# Nanobody mutations at a helix-and-strand site on dodecin

A tryptophan stands out from a strand of dodecin from Microvirga, the target here. That strand and a nearby helix form the site addressed by a nanobody (VHH).

Target sequence: MSIVKMVELSSQSTSSWEDATRQAVERASQSLRNIRSVWVKEFEAVVENEQVTQFRVVLKVAFQLEEGTSARSTRSMGSEEIQGLE

Starting nanobody: QVQLQESGGGLVQPGGSLRLSCAASGFSVSTSNMSWVRQAPGEGREWVSYIFALLPLTYYADSVKGRFTIARDNVKNTLYLLMDSLKSDDTAVYYCARAKWKMQILINTTGLGVWGQGTQVTVSS

Folding the sequences together gives this model.
């Protein structure tokens, strides 16, 4: 039996959405084990003085808790996730 | 009909190179999330590489990072896996697959909906 947990995170870059996404996945990999997938939820451009100053992404990271580990992790309220259609 | 057909496998010596091809029909590779997966004899399927369509992002399993490259040719509607510095541990049947979801980056084999039939790669001296 395996349990998948979802966490939402936001990242931004002065360069591009792909850079913001790359950095976010890299940092999530440093703190979360057994990442199974990452859902790209939103793209946003922050505009100041008629110029884009930040490229922001919102991601949902799906990771698997280890089988056979009765991980009594934190009491989490935010496990609800909307899967894409197929 | 949506179909994938792999080719380019074969016998190669350690340290050699191969290019695998995955010809797609019935859909566009350029707008699809695509993956390479391999299965060695007697083992489960192992995710190898992923290319995300929405942004120019590619991902690799640690075991192949730096040696394998995923690429696509939108004119030929074909996905490639360029394999360099091949090792005996790379011996497997290699499959290409299309992911089910447009907004998902996959680093495992779940969420793949359309699979090819596979091409054998054998690395042996």
């Amino acid at each position: 039996m395996s349990i998948v947990k979802m966490v939402e995170l936001s990242s931004q870059s002065t360069s591009s959405w792909e850079d913001a996404t790359r950095q976010a996945v890299e940092r999530a990999s440093q703190s979360l084990r057994n990442i199974r997938s990452v859902w790209v939820k939103e793209f946003e451009a922050v505009v100041e003085n008629e110029q884009v100053t930040q490229f922001r992404v919102v991601l949902k990271v799906a990771f698997q808790l280890e089988e056979g580990t009765s991980a009594r992790s934190t009491r989490s309220m935010g496990s609800e996730e909307i899967q894409g259609l197929e | 009909q949506v179909q994938l057909q792999e080719s380019g496998g074969g016998l190669v010596q350690p340290g050699g190179s191969l290019r695998l091809s995955c010809a797609a029909s019935g859909f566009s590779v350029s707008t699809s999330n695509m993956s390479w997966v391999r299965q060695a004899p007697g083992e489960g399927r192992e995710w190898v590489s992923y290319i995300f369509a929405l942004l120019p992002l590619t991902y690799y399993a640690d075991s192949v990072k730096g040696r394998f490259t995923i690429a696509r040719d939108n004119v030929k509607n074909t996905l490639y896996l360029l394999m360099d510095s091949l090792k005996s541990d790379d011996t497997a049947v290699y499959y290409c697959a299309r992911a089910k979801w447009k907004m998902q980056i996959l680093i495992n084999t779940t969420g793949l909906g359309v699979w090819g039939q596979g091409t054998q790669v054998t690395v042996s001296s």

The nanobody's CDR3 loop hydrogen-bonds to the target's backbone at R36, V38 and V40 and rests against the tryptophan, W39. Its CDR2 loop covers the target's V40 and F43 and the helix residues W17, E18 and T21. Numbering is sequential along each chain and follows no antibody scheme.

All structures and binding outcomes here are computed rather than measured. Each mutant is made from and compared with the parent, the best design so far.

## L57K/N108S

What happens with lysine at CDR2 position 57 and serine at CDR3 position 108?

Prediction: The mutant is expected to be a much weaker binder and is dropped. In the parent, L57 lies against the target's E18 and T21, while N108 touches target R36 and hydrogen-bonds to its backbone. The mutant has no reliable pose. Lysine may cover the helix poorly, or serine may be too short for the bond.

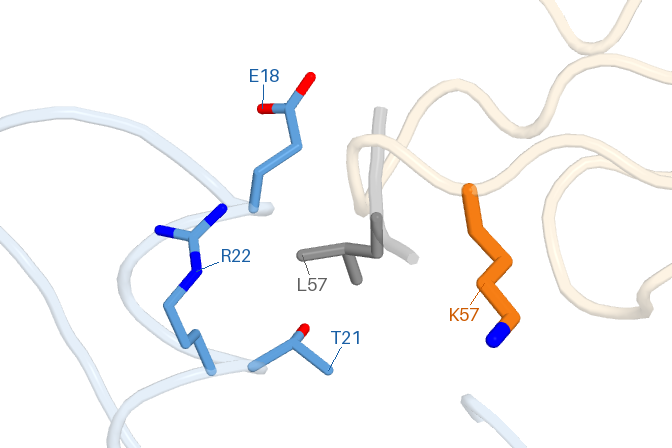
L57K beside target E18, T21 and R22, with the old side chain gray, the new one orange and target residues blue. Throughout, dashed lines are the polar contacts of just the one model drawn; the description keeps to bonds found in a majority of the models.

## L57Y/N108D

How do tyrosine and aspartate fare at the same positions?

Prediction: A far weaker binder is expected, so the parent stays. The model cannot place this mutant with confidence. Tyrosine may be too bulky for leucine's seat on the helix, and aspartate lacks the amide that can donate a hydrogen bond to the target's R36 backbone. Either could be responsible.

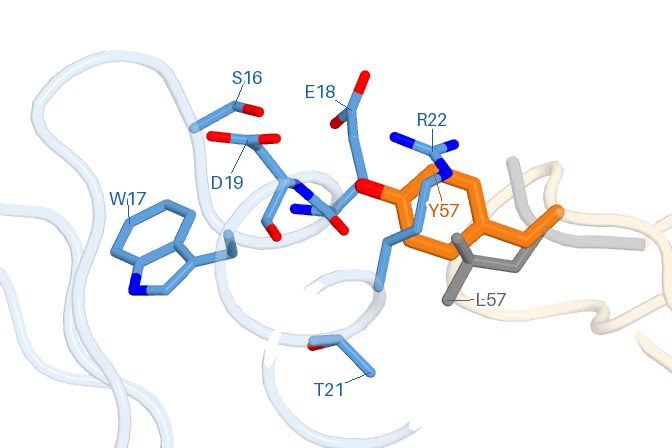
L57Y overlaid on the parent's pose, near target E18, T21 and R22.

## L54K

What does lysine do in place of CDR2's L54?

Prediction: It is expected to make a much weaker binder and is not kept. The parent's leucine meets the target's F43, whereas lysine's contacts are uncertain. A nonpolar ring probably pairs better with a branched hydrocarbon than with a charged group that prefers water.

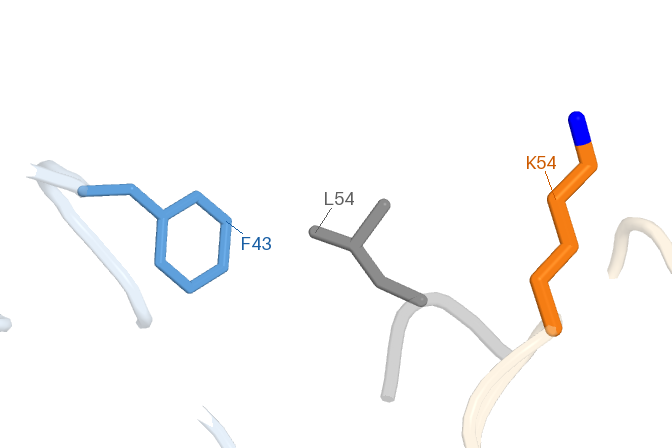
L54K overlaid on the parent's pose, beside target F43.

## L55A

What follows from shortening CDR2's L55 to alanine?

Prediction: This mutant is expected to be a far weaker binder than the parent, which stands. L55 bridges the target's helix and strand, touching W17, E18 and F43. No dependable pose emerges with alanine, whose methyl group is presumably too small to span that surface.

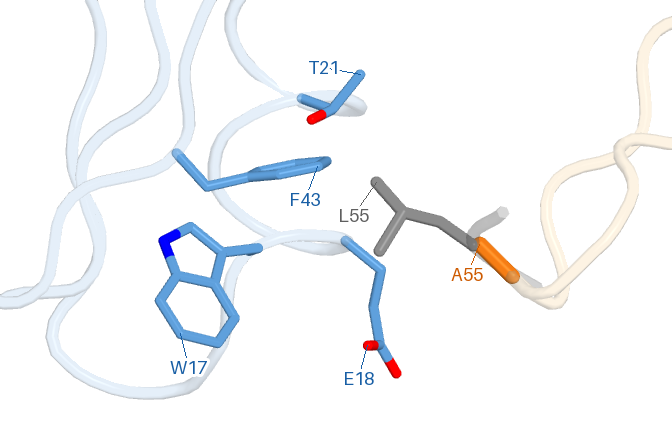
L55A in the parent's pose, among target W17, E18, T21 and F43.

## L54Y/M103W

What is the effect of adding an aromatic side chain to both CDR2 and CDR3?

Prediction: The pair is expected to give a much weaker binder and is set aside. The parent's L54 touches target F43, and its M103 rests on target V40 while their backbones hydrogen-bond. The mutant's placement is unresolved. Either larger ring might crowd the strand, but their effects cannot be separated.

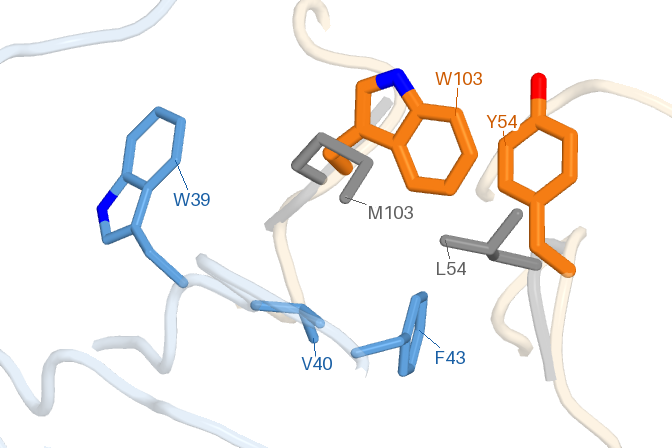
L54Y/M103W superimposed on the parent's pose, with target W39, V40 and F43.

## W101Y

How does tyrosine compare with tryptophan at CDR3 position 101?

Prediction: The tyrosine mutant is expected to be a much weaker binder, leaving the parent in place. The nanobody's W101 lies against the target's W39, and no trustworthy arrangement is found for Y101. An aromatic ring alone is apparently not enough in this parent.

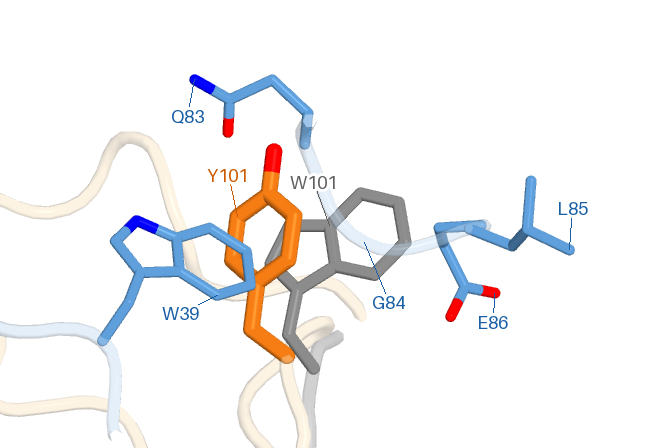
W101Y in the parent's pose, near target W39 and Q83 to E86.

## W101L

What about leucine at that position?

Prediction: Here too a far weaker binder is expected, and the mutation is dropped. Leucine is hydrophobic but offers no flat face to the target's W39. Losing the contact between rings may matter, although the complex is too uncertain to show it.

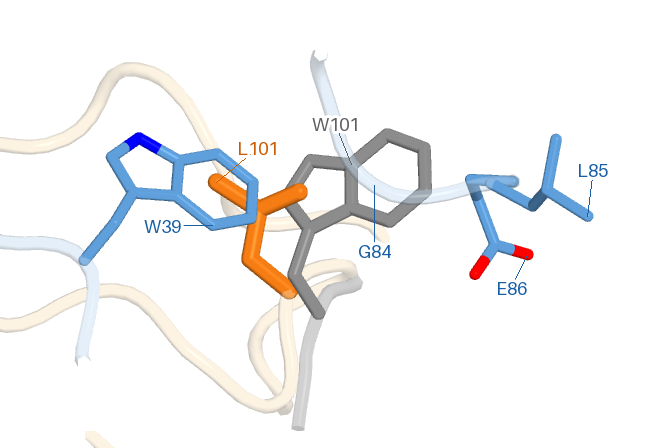
W101L overlaid on the parent's pose, with target W39 and G84 to E86.

## W101K

And if position 101 carries a positive charge?

Prediction: Lysine is expected to yield a much weaker binder, so the parent is retained. A cation can interact favorably with an indole such as the target's W39, but no credible pose supports that here. A flexible chain may be a poor substitute for a rigid ring.

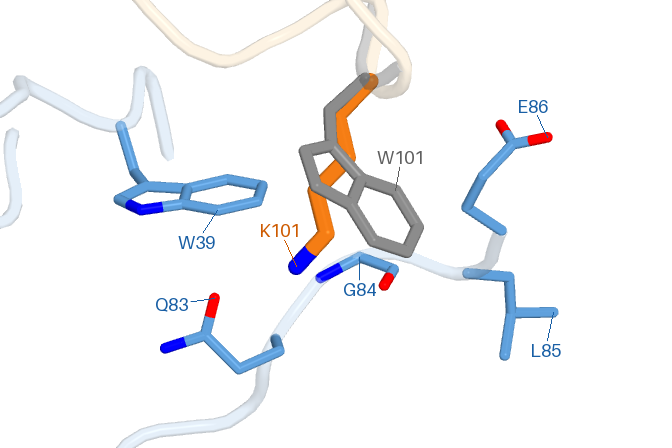
W101K placed in the parent's pose, by target W39 and Q83 to E86.

## Q104M

What happens when CDR3's Q104 becomes methionine?

Prediction: The mutant is expected to be a weaker binder, by a smaller margin than those above, and is not kept. Q104 touches the target's S37 and W39 and hydrogen-bonds to S37. Methionine has similar reach but no amide, so the lost polar interaction is a plausible cause. Its own contacts cannot be assigned reliably.

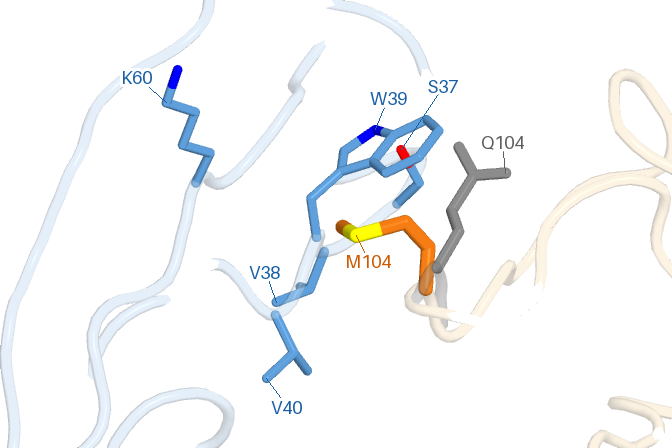
Q104M in the parent's pose, alongside target S37 to V40 and K60.

## Q104M/N108T

How does that methionine fare together with threonine at CDR3 position 108?

Prediction: A much weaker binder is expected, and neither mutation is kept. The side chains that hydrogen-bond to target S37 and the R36 backbone are both replaced, and the pose becomes doubtful. The drop exceeds that for Q104M alone, suggesting that threonine adds a cost in this combination.

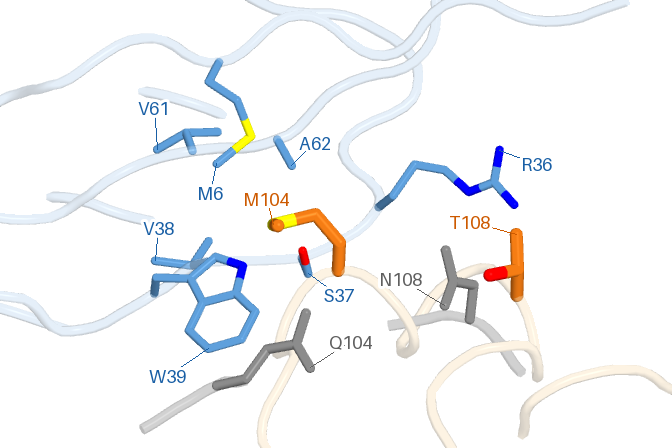
Q104M/N108T overlaid on the parent's pose, along target R36 to W39.

## L55Y

What does enlarging CDR2's L55 to tyrosine do?

Prediction: It is expected to produce a far weaker binder, so leucine stays. The parent's contacts with target W17, E18 and F43 give way to an uncertain placement. With alanine also disfavored, this spot seems to suit a medium-sized nonpolar side chain.

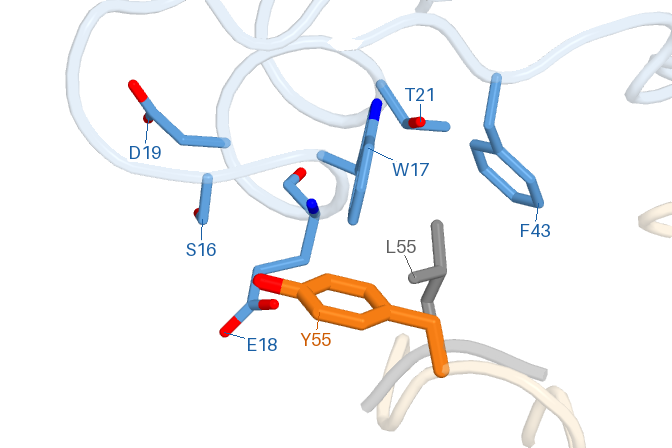
L55Y superimposed on the parent's pose, among target W17, E18, T21 and F43.

## P56F/I107P

What if CDR2 loses a proline and CDR3 gains one?

Prediction: The result is expected to be a much weaker binder and is discarded. The parent's P56 touches target E18, while its I107 contacts target I35 and R36 and pairs with the R36 backbone. Proline has no backbone NH and could disrupt that pairing. Without a settled pose, however, P56F cannot be cleared of blame.

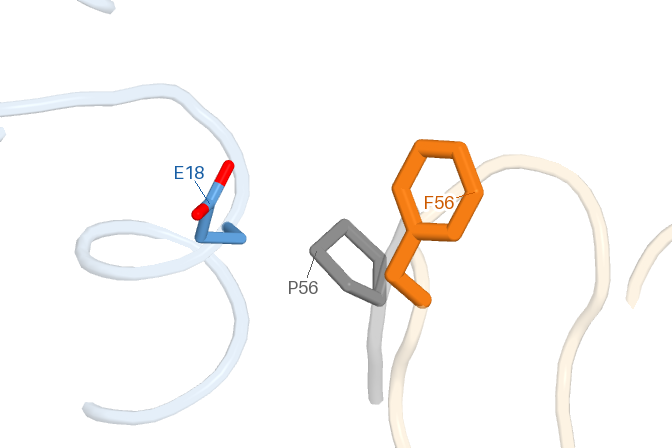
P56F in the parent's pose, next to target E18.

## T110G

How does glycine at CDR3 position 110 affect the design?

Prediction: The mutant is expected to be a far weaker binder, and threonine remains. T110 only grazes the target's R36 and the mutant cannot be placed reliably, so contacts do not explain the result. Glycine may make the loop too flexible.

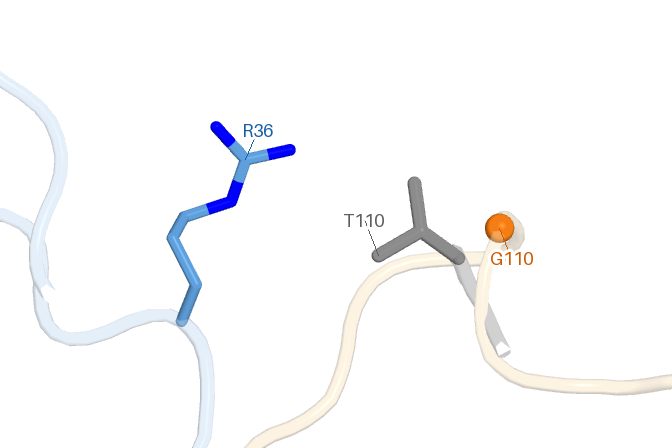
T110G overlaid on the parent's pose, near target R36.

## I105H/L106N

What comes of making two adjacent CDR3 residues polar?

Prediction: Together they are expected to make a much weaker binder, so the parent stands. Its I105 hydrogen-bonds through the backbone to target V38, and its L106 just brushes target R36 and S37. The mutant has no convincing pose. Both new residues can still form backbone bonds, but may supply less nonpolar cover or hold the extended shape less well.

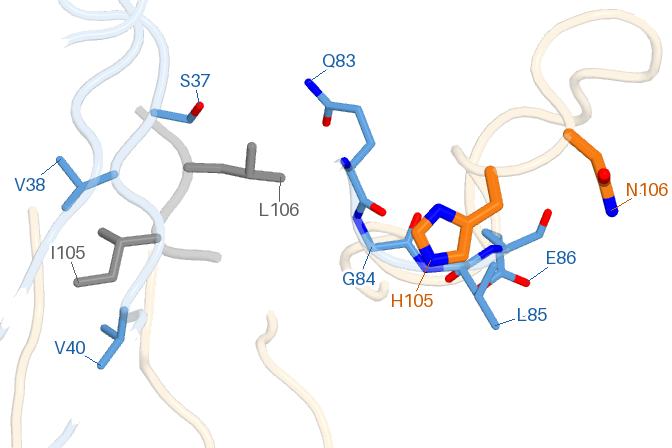
I105H/L106N in the parent's pose, with target S37, V38, V40 and Q83 to E86.

## K100I/I107F

What do isoleucine at 100 and phenylalanine at 107 do together in CDR3?

Prediction: This combination is expected to be a much weaker binder and is not carried forward. The parent's K100 makes no lasting target contact, while its I107 sits against target I35 and R36. The mutant's contacts are undetermined, and this result alone cannot say which mutation matters.

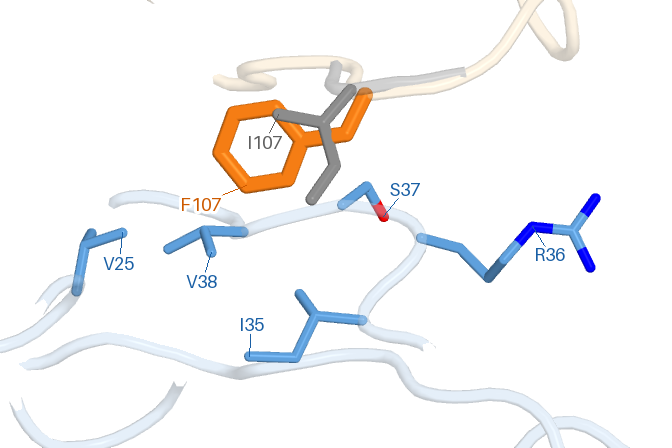
I107F from the double mutant, laid onto the parent's pose near target V25 and I35 to V38.

## I107F

What does phenylalanine at 107 do by itself?

Prediction: This mutant is expected to be a much stronger binder and becomes the parent. F107 keeps isoleucine's contacts with target I35 and R36, including the backbone hydrogen bond to R36, and also reaches S37. The pose shifts, bringing the nanobody's Y59 against V25 on the target's helix. The broader nonpolar ring probably fills this end of the site more fully.

The comparison also implicates K100I in the previous outcome. Since K100 has no steady target contact, it may help shape CDR3.

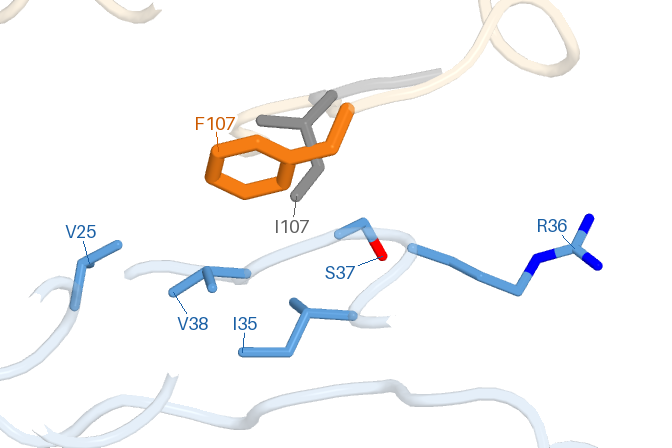
I107F beside target V25, I35, R36, S37 and V38.

## F107W

How does a still larger ring compare at 107?

Prediction: Tryptophan is expected to give a far weaker binder, so F107 is kept. Phenylalanine lies along the target's I35, R36 and S37, whereas the tryptophan mutant finds no secure placement. The fused rings may be too large to fit while the backbone stays bonded to R36.

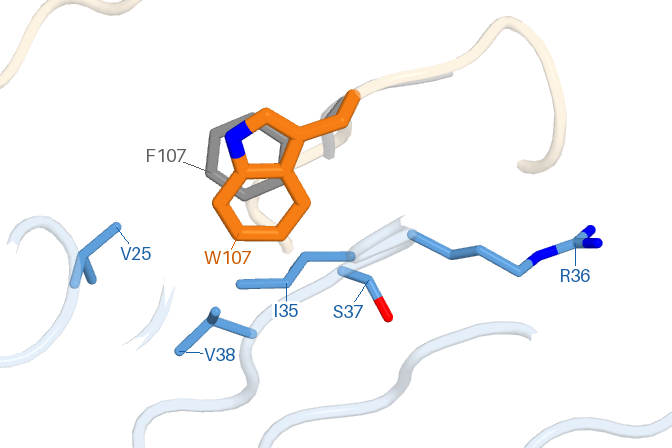
F107W superimposed on the parent's pose, near target V25 and I35 to V38.

## P56N/W101H

What happens with asparagine at CDR2 position 56 and histidine at CDR3 position 101?

Prediction: A stronger binder is expected, and both mutations join I107F in the new parent. N56 only skims the target's E18, where proline made a fuller contact. H101 preserves the contact with target W39, and the nanobody's M103 now reaches target F43.

Histidine may offer a compact flat face, or removing proline may let CDR2 settle differently. Neither is tested alone, so the credit belongs to the pair. The other mutations at 101 were made without F107, which limits comparison with them.

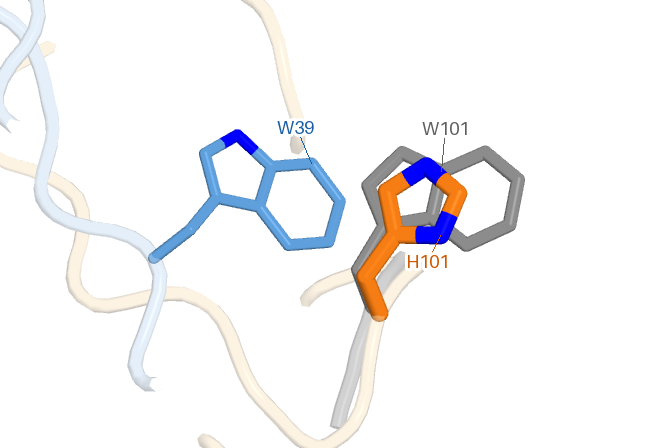
W101H next to target W39.

## F107H

How does histidine fare at position 107?

Prediction: The mutant is expected to be a much weaker binder, and the parent keeps phenylalanine. H107 retains the backbone hydrogen bond to target R36 and the contact with I35, but no longer packs against R36 or S37. A smaller, more polar ring seems to cover too little of this surface.

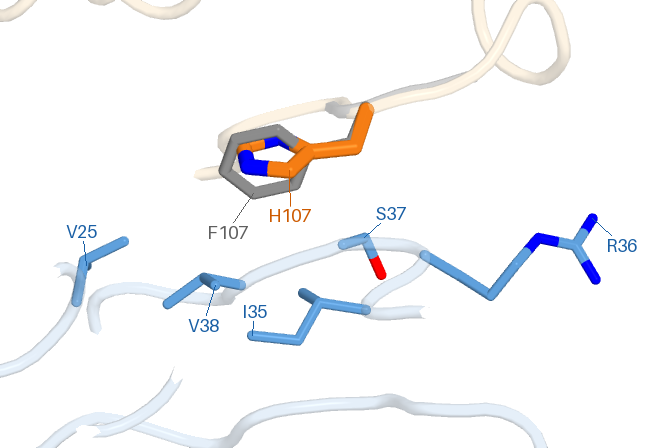
F107H beside target V25 and I35 to V38.

## P56N/W101H/I107F

The best design overall carries these three mutations and is expected to be a much stronger binder than the starting nanobody. Its interface is modelled with confidence.

Final sequence: QVQLQESGGGLVQPGGSLRLSCAASGFSVSTSNMSWVRQAPGEGREWVSYIFALLNLTYYADSVKGRFTIARDNVKNTLYLLMDSLKSDDTAVYYCARAKHKMQILFNTTGLGVWGQGTQVTVSS

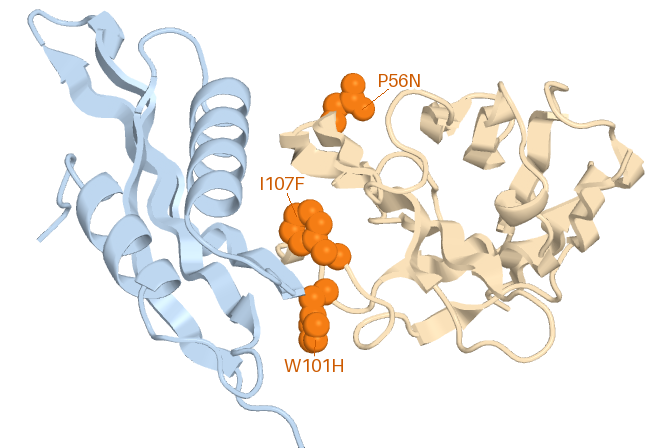
The whole final complex, with the target pale blue, the nanobody pale orange and the P56N/W101H/I107F side chains as orange spheres.

## What this target wants from a binder

The predictions favor a CDR3 that runs along the target's strand, with the backbones of M103, I105 and F107 bonded to target V40, V38 and R36 respectively. Position 107 shows the clearest preference, with phenylalanine ranking well above isoleucine, tryptophan and histidine. The target's W39 is met by the nanobody's Q104 and a nitrogen-containing ring at 101, either tryptophan or, alongside N56, histidine.

In CDR2, the predictions favor medium-sized nonpolar side chains: L54 against target F43, L55 between F43 and the helix, and L57 against target E18, T21 and R22. The nanobody's aromatic F52 and Y59 extend this cover to target V40 and V25.

They disfavor lysine at nanobody position 54, alanine or tyrosine at 55, and methionine at 104, as well as tyrosine, leucine or lysine at 101, all tested in the starting design. Mutations seen only in losing pairs, such as proline at 107, are suspect but not individually shown to be harmful. The predictions also favor keeping K100 and T110, even though neither makes much contact with the target.